The site on this C-type lysozyme inhibitor domain-containing protein from Methylobacillus posed a mixed chemical problem. Its strands displayed aromatic rings among positive and negative charges, while its loops offered small side chains, isoleucines and exposed backbone. A binder had to cover the greasy parts while compensating the polar groups for the water they lost.

Target sequence: MKHVSLMLLCCLPLGACHSGSGPQARLYQCESGGVAQVAYTQDKAVLQYQENTHTLTQAISASGARYRNDALEWWSKGDEATLFTDDHGNAGDILDRCRHVPHH

The starting design, a 92-residue minibinder: GPVPESERDLVDFFLDELIRLYGSGVSREPVARLRRAMLERAAEVVALIRAAGLEPEERRADPAKFRATFERVLRNAPAWLRERIEALLRAQ

Backbone model:
Amino acid sequence: MKHVSLMLLCCLPLGACHSGSGPQARLYQCESGGVAQVAYTQDKAVLQYQENTHTLTQAISASGARYRNDALEWWSKGDEATLFTDDHGNAGDILDRCRHVPHH
Amino acid sequence: GPVPESERDLVDFFLDELIRLYGSGVSREPVARLRRAMLERAAEVVALIRAAGLEPEERRADPAKFRATFERVLRNAPAWLRERIEALLRAQ
């Protein structure tokens, strides 16, 4: 009698680990009523805001952390962050103000 | 002596606004030198900022007025501060 009953469950794809090498994201509640989600790496911030994704590069600051590209700047300090327009390195208007939502 | 945290925060806010508005190409050492000079005279700098109404709440309330006020303060700043700001911006 031959039984072919044991599947090799240990051979299942192991690529389900989603957090080990990816950027950590923080969730922010904004005064606009919307939500911002920002993944920070060593020198970049990947901002999801109003269903768009923006890649921003860290810039010099005296306090907090500033991240910008040709269109936007995200400036975070503590639990607060401000989103500005940016016109090719020129200062822009405040688009939104956001606050980090603590994780339980 | 040590500068109170609230005064350091206000100096840093002013300096970061300066960098945001005009200093996209500045480098770390010139910024650190200006920050040190401002903190050595923190009481004078803070008095200037507060008298002009250049605090974070005013920027939130009326960004256009805040920017116009900021530009006026830079034009009329004490010579020691204005000269250092101009040197920073010229060097970028």

Every structure and every change in binding described here was computed, not measured.

## Mutant 1: D12E and R60M

Binder D12, in helix 1, rested against target S63. Binder R60, in helix 4, formed a salt bridge with target E31 but also pressed against the like-charged target R97. Relative to the start, D12E with R60M made the predicted interaction stronger, and both were kept.

E12 still touched target S63 and added a salt bridge to target K77. M60 gave up the old salt bridge and lay against target I94 and R97, while binder R20 lost contact with target E73. A longer acid and relief from repulsion could both have helped, but neither was tested alone.

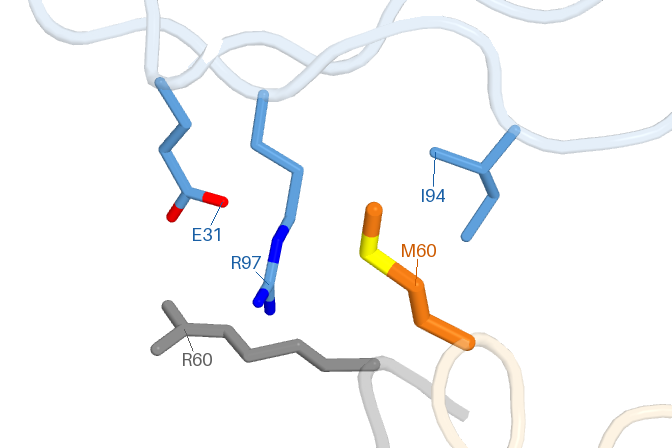
R60M, with the old side chain in gray, the new one in orange, and target E31, I94 and R97 in blue. The close-ups each come from a single predicted structure, whose polar contacts are dashed; the text goes by what most predictions agree on, which may be fewer bonds.

## Mutant 2: L15W

Binder L15, in helix 1, sat against A62 in a target loop. L15W left the design a far weaker binder in the prediction and was dropped. The mutant could not be placed reliably on the target, so its contacts were unknown. Perhaps the indole was too bulky to fit beside the loop.

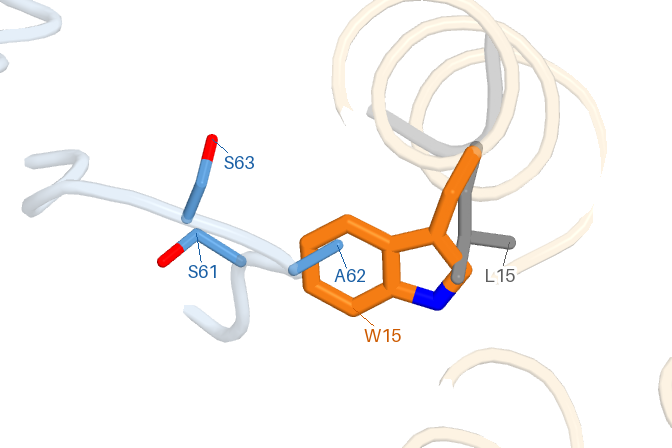
L15W overlaid on the earlier pose, with target S61, A62 and S63.

## Mutant 3: A61S

Binder A61, in helix 4, had no lasting contact with the target. A61S strengthened predicted binding and was carried forward.

The serine made no consistent contact either. Elsewhere, binder R20 regained target E73, and binder E57 formed a salt bridge with target R97. The helix may have settled differently, but the contacts did not explain how a hydroxyl would cause that.

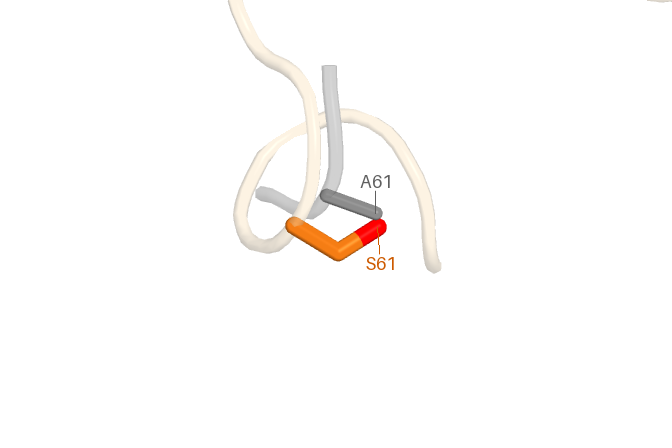
A61S, with no target residue near enough to be drawn.

## Mutant 4: I19V

Binder I19, in helix 1, leaned on target S61. The prediction flagged I19V as a possible large loss of affinity, so isoleucine stayed. No dependable complex emerged. Valine is also branched and hydrophobic but has one carbon fewer, suggesting that reach toward this loop mattered.

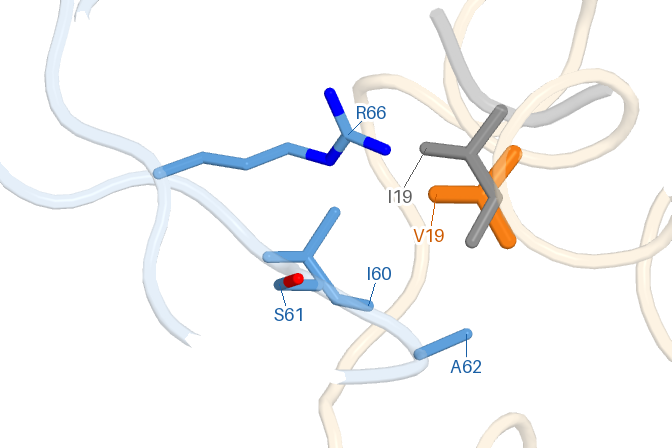
I19V beside target I60, S61, A62 and R66.

## Mutant 5: R20I

Binder R20, in helix 1, lay against target E73, F84 and A91 and hydrogen-bonded to the backbone of target G92. Compared with the best design so far, R20I made the modelled interaction much weaker and was discarded.

The binding position became uncertain. Arginine combines a long packing surface with a hydrogen-bonding tip, and a short, nonpolar isoleucine probably could not replace that combination.

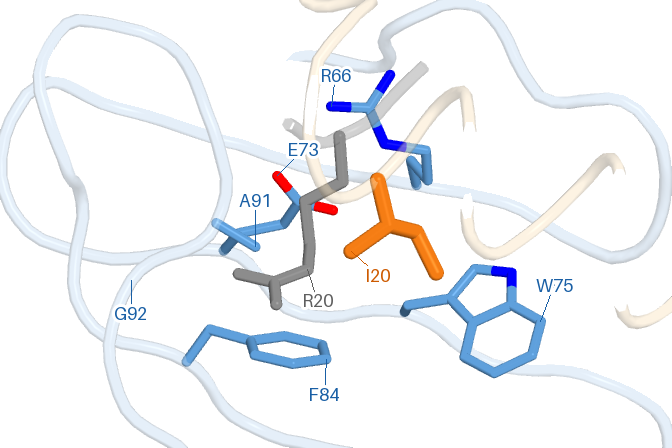
R20I among target R66, E73, W75, F84, A91 and G92.

## Mutant 6: R59F

Binder R59, in helix 4, rested on target F84 and I94. R59F produced a much weaker predicted binder and was set aside. There was no trustworthy structure to inspect. Although those neighbours were hydrophobic, a rigid ring may have been unable to follow the path of the flexible arginine.

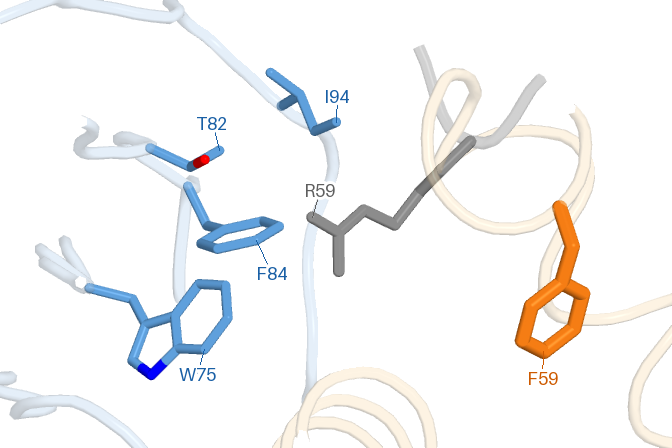
R59F overlaid on the earlier pose, with target W75, T82, F84 and I94.

## Mutant 7: E12D and R59M

Binder E12 touched target S63 and paired with target K77, while binder R59 covered target F84 and I94. Together, E12D and R59M weakened computed binding, and neither was kept.

D12 still met target S63 but lost the salt bridge, and M59 found no steady partner. Binder M60 traded target R97 for F84, and binder V31 lost target A62. Shortening either side chain could have been responsible, and the paired replacement left their shares unclear.

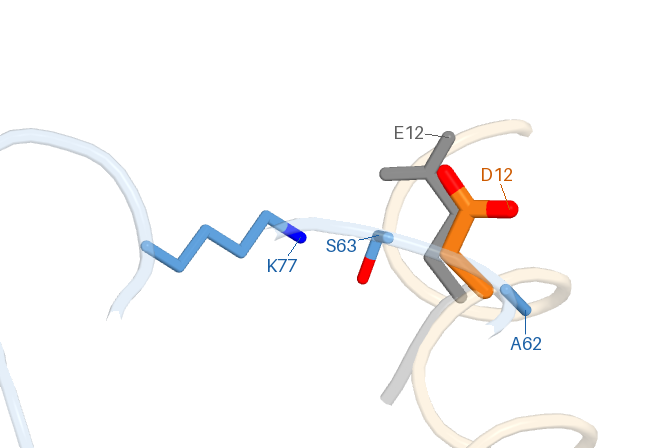
E12D near target A62, S63 and K77.

## Mutant 8: E12Q and S24Y

Binder E12 contacted target S63 and K77, and binder S24, in a loop, only grazed target R68 and G89. E12Q with S24Y was flagged for a possible steep drop in predicted affinity and went no further.

The complex could not be modelled with confidence. Glutamine lacked the charge for a salt bridge, and tyrosine might have crowded the target, but the two effects could not be separated.

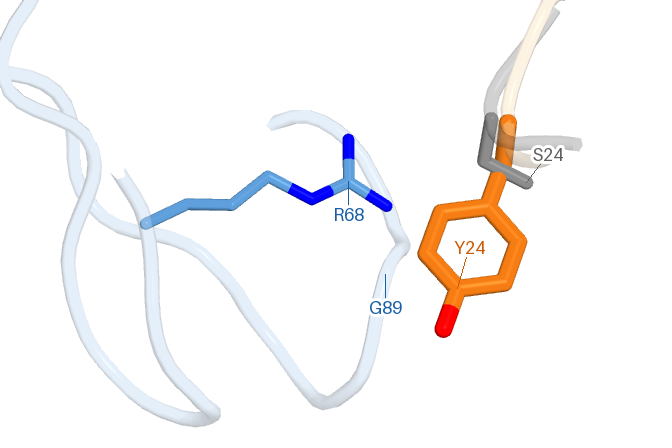
S24Y overlaid on the earlier pose, with target R68 and G89.

## Mutant 9: L15Q

Binder L15 offered a hydrophobic surface to target A62. Against the best design so far, L15Q made the predicted interaction far weaker, and leucine remained. No clear binding arrangement was found. With both bulky tryptophan and polar glutamine faring badly, the alanine's methyl group seemed to suit a medium-sized, nonpolar partner.

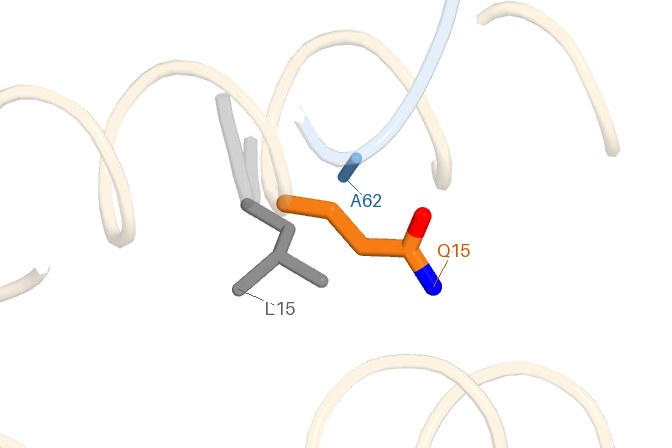
L15Q overlaid on the earlier pose, with target A62.

## Mutant 10: D16W

Binder D16, in helix 1, hydrogen-bonded to the backbone of target A62 and S63 and to the S63 side chain. It also touched target A62 and W75 and engaged target R66 through a salt bridge and a backbone hydrogen bond. D16W left a far weaker binder in the model and was not retained.

The mutant had no reliable placement. Tryptophan cannot accept hydrogen bonds as a carboxylate does, and it was probably too large as well.

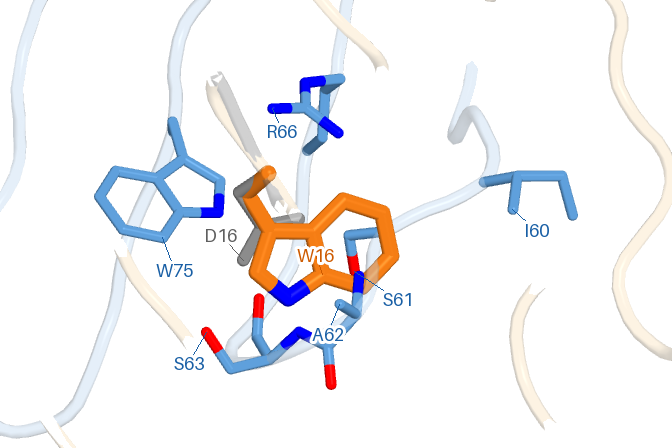
D16W overlaid on the earlier pose, with target residues including A62, S63, R66 and W75.

## Mutant 11: D16N

Binder D16, with its links to target A62, S63, R66 and W75, was next exchanged for its amide. D16N sharply weakened predicted binding, so aspartate stayed.

Again the bound structure was unresolved. Asparagine is nearly the same size, but it removes the charge and swaps an acceptor oxygen for a donor group. Both replacements at this position therefore pointed to a need for the carboxylate itself.

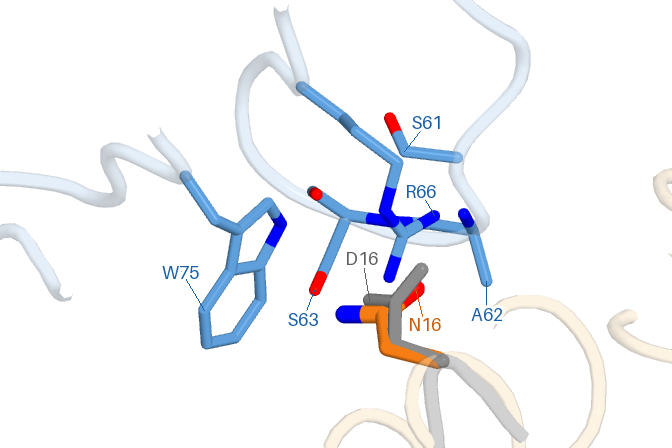
D16N overlaid on the earlier pose, with target S61, A62, S63, R66 and W75.

## Mutant 12: E12Q and R20Q

Binder E12 met target S63 and K77, and binder R20 spanned target E73, F84, A91 and G92. For E12Q with R20Q, the calculation signalled a possible major loss of affinity, and both were dropped.

No credible complex was obtained. Neutralizing both residues may have undone the charge matching along helix 1. E12Q had appeared only in pairs, however, so its own cost was unknown.

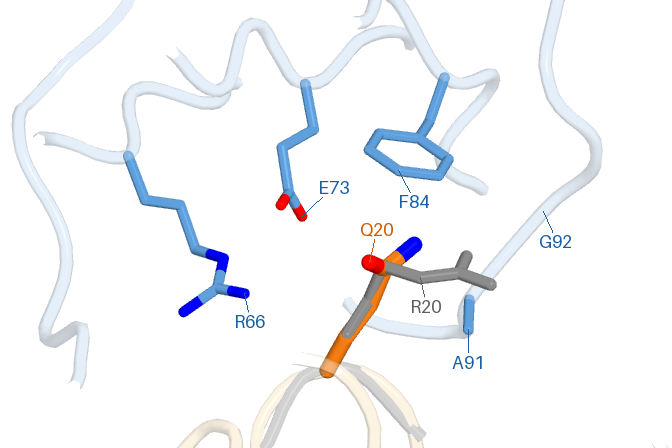
R20Q overlaid on the earlier pose, with target R66, E73, F84, A91 and G92.

## Mutant 13: R59K

Binder R59 lay across target F84 and I94. Relative to the best design so far, R59K made the computed interaction far weaker and was rejected.

The mutant's position on the target was uncertain. Positive charge alone was apparently insufficient, and arginine's flat guanidinium group may have fitted this patch better. Why the methionine-containing pair had suffered less than lysine or phenylalanine was not evident from the contacts.

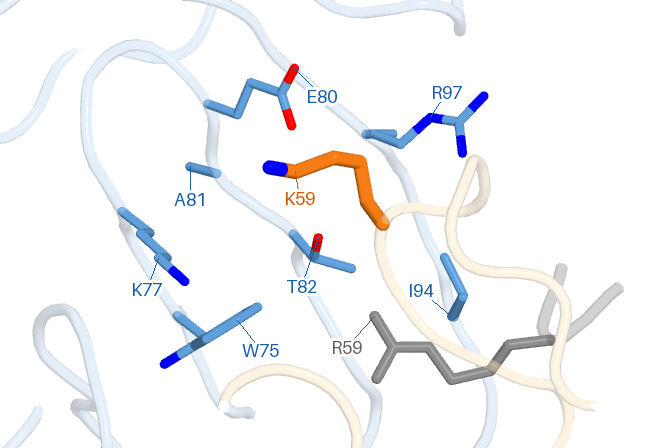
R59K overlaid on the earlier pose, with target residues including W75, K77, I94 and R97.

## Mutant 14: R28V

Binder R28, in helix 2, rested against target I60. R28V left the design a much weaker predicted binder, and arginine was retained. The model gave no firm binding geometry. Valine may have been too short or, being beta-branched, less comfortable in a helix, though the old contact hardly explained so large a loss.

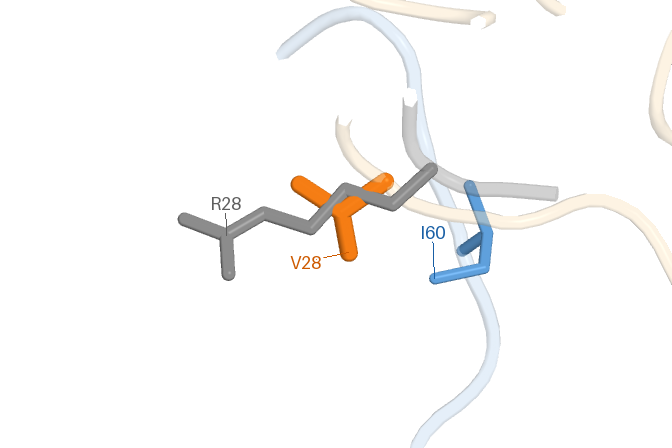
R28V beside target I60.

## Mutant 15: S24E

The binder's loop residue S24 just brushed target R68 and G89. S24E strengthened modelled binding and joined the best design so far.

E24 formed a salt bridge with target R68, the likeliest source of the gain. Binder R20 also paired with target E73, while coming close to the like-charged target R66. The hydrogen bond to the backbone of target G92 passed from binder R20 to binder R59, and binder D9 lost its salt bridge with target K77.

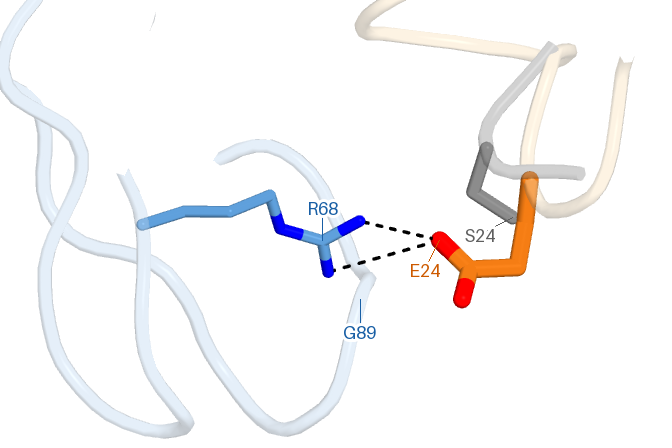
S24E near target R68 and G89.

## Mutant 16: L15W and I19V

Binder L15 touched target A62, and binder I19 now met both target S61 and A62. L15W with I19V raised a flag for a possible large fall in predicted affinity, and neither was adopted. No convincing bound arrangement appeared. Each replacement had fared badly alone, and trimming one side chain apparently made no useful room for enlarging its neighbour.

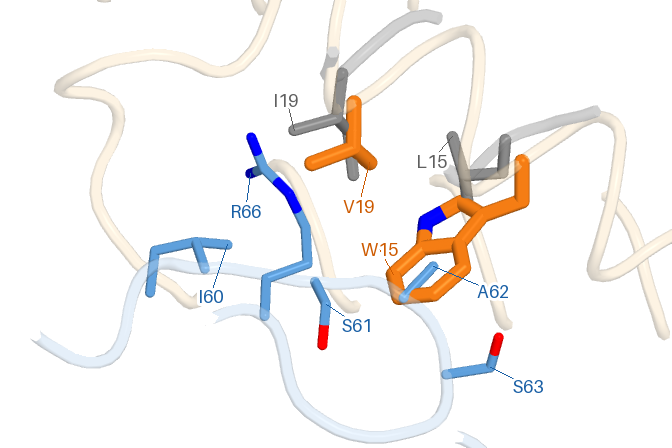
I19V and L15W overlaid on the earlier pose, with target I60, S61, A62, S63 and R66.

## Mutant 17: L15W and L21R

Binder L15 sat against target A62, while binder L21, also in helix 1, made only glancing contact with target A91. Compared with the best design so far, L15W with L21R made the predicted interaction much weaker and was discarded.

The binder could not be positioned reliably. L15W had caused a similar loss alone and was the likely culprit, leaving the effect of L21R unknown.

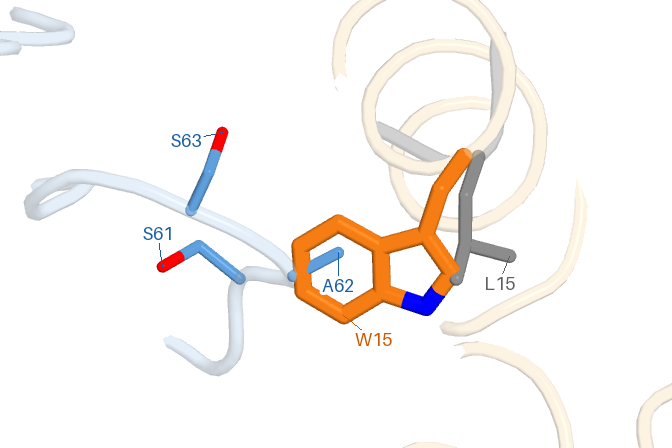
L15W overlaid on the earlier pose, with target S61, A62 and S63.

## What the predictions favored

The best design overall was mutant 15, which carried D12E, S24E, R60M and A61S. It was predicted to bind far better than the start, with a confidently modelled interface.

Final sequence: GPVPESERDLVEFFLDELIRLYGEGVSREPVARLRRAMLERAAEVVALIRAAGLEPEERMSDPAKFRATFERVLRNAPAWLRERIEALLRAQ

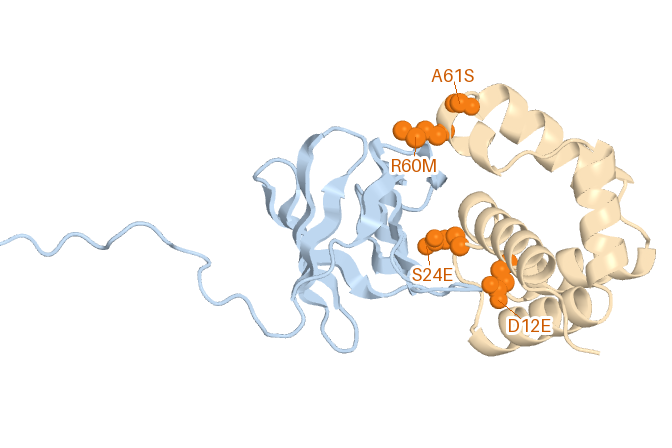
The final complex, with the target in pale blue, the binder in pale orange, and side chains that differ from the start as orange spheres.

The predictions favored a close fit around the target loop from I60 to S63. On the binder, that meant aspartate at 16 to accept hydrogen bonds, with leucine at 15 and isoleucine at 19 for nonpolar packing. Binder V26 and V31 added cover, and binder R35 hydrogen-bonded to the loop's backbone. Near target F84, arginine was preferred at binder positions 20 and 59, where it combined packing with polar contacts.

Around these patches, the favored design matched acids to the target's positive charges: binder E12 to target K77, binder E24 to target R68, and binder E57 to target R97. It also placed a neutral methionine at binder position 60 beside target R97, and serine at 61, whose benefit seemed indirect.

The predictions argued against adding bulk or polarity at binder position 15, removing the carboxylate at 16, shortening 19, or giving up the arginines at 20, 28 and 59. Even replacements as conservative as D16N, I19V and R59K carried large predicted costs, so these positions appeared to need a close match in both shape and chemistry.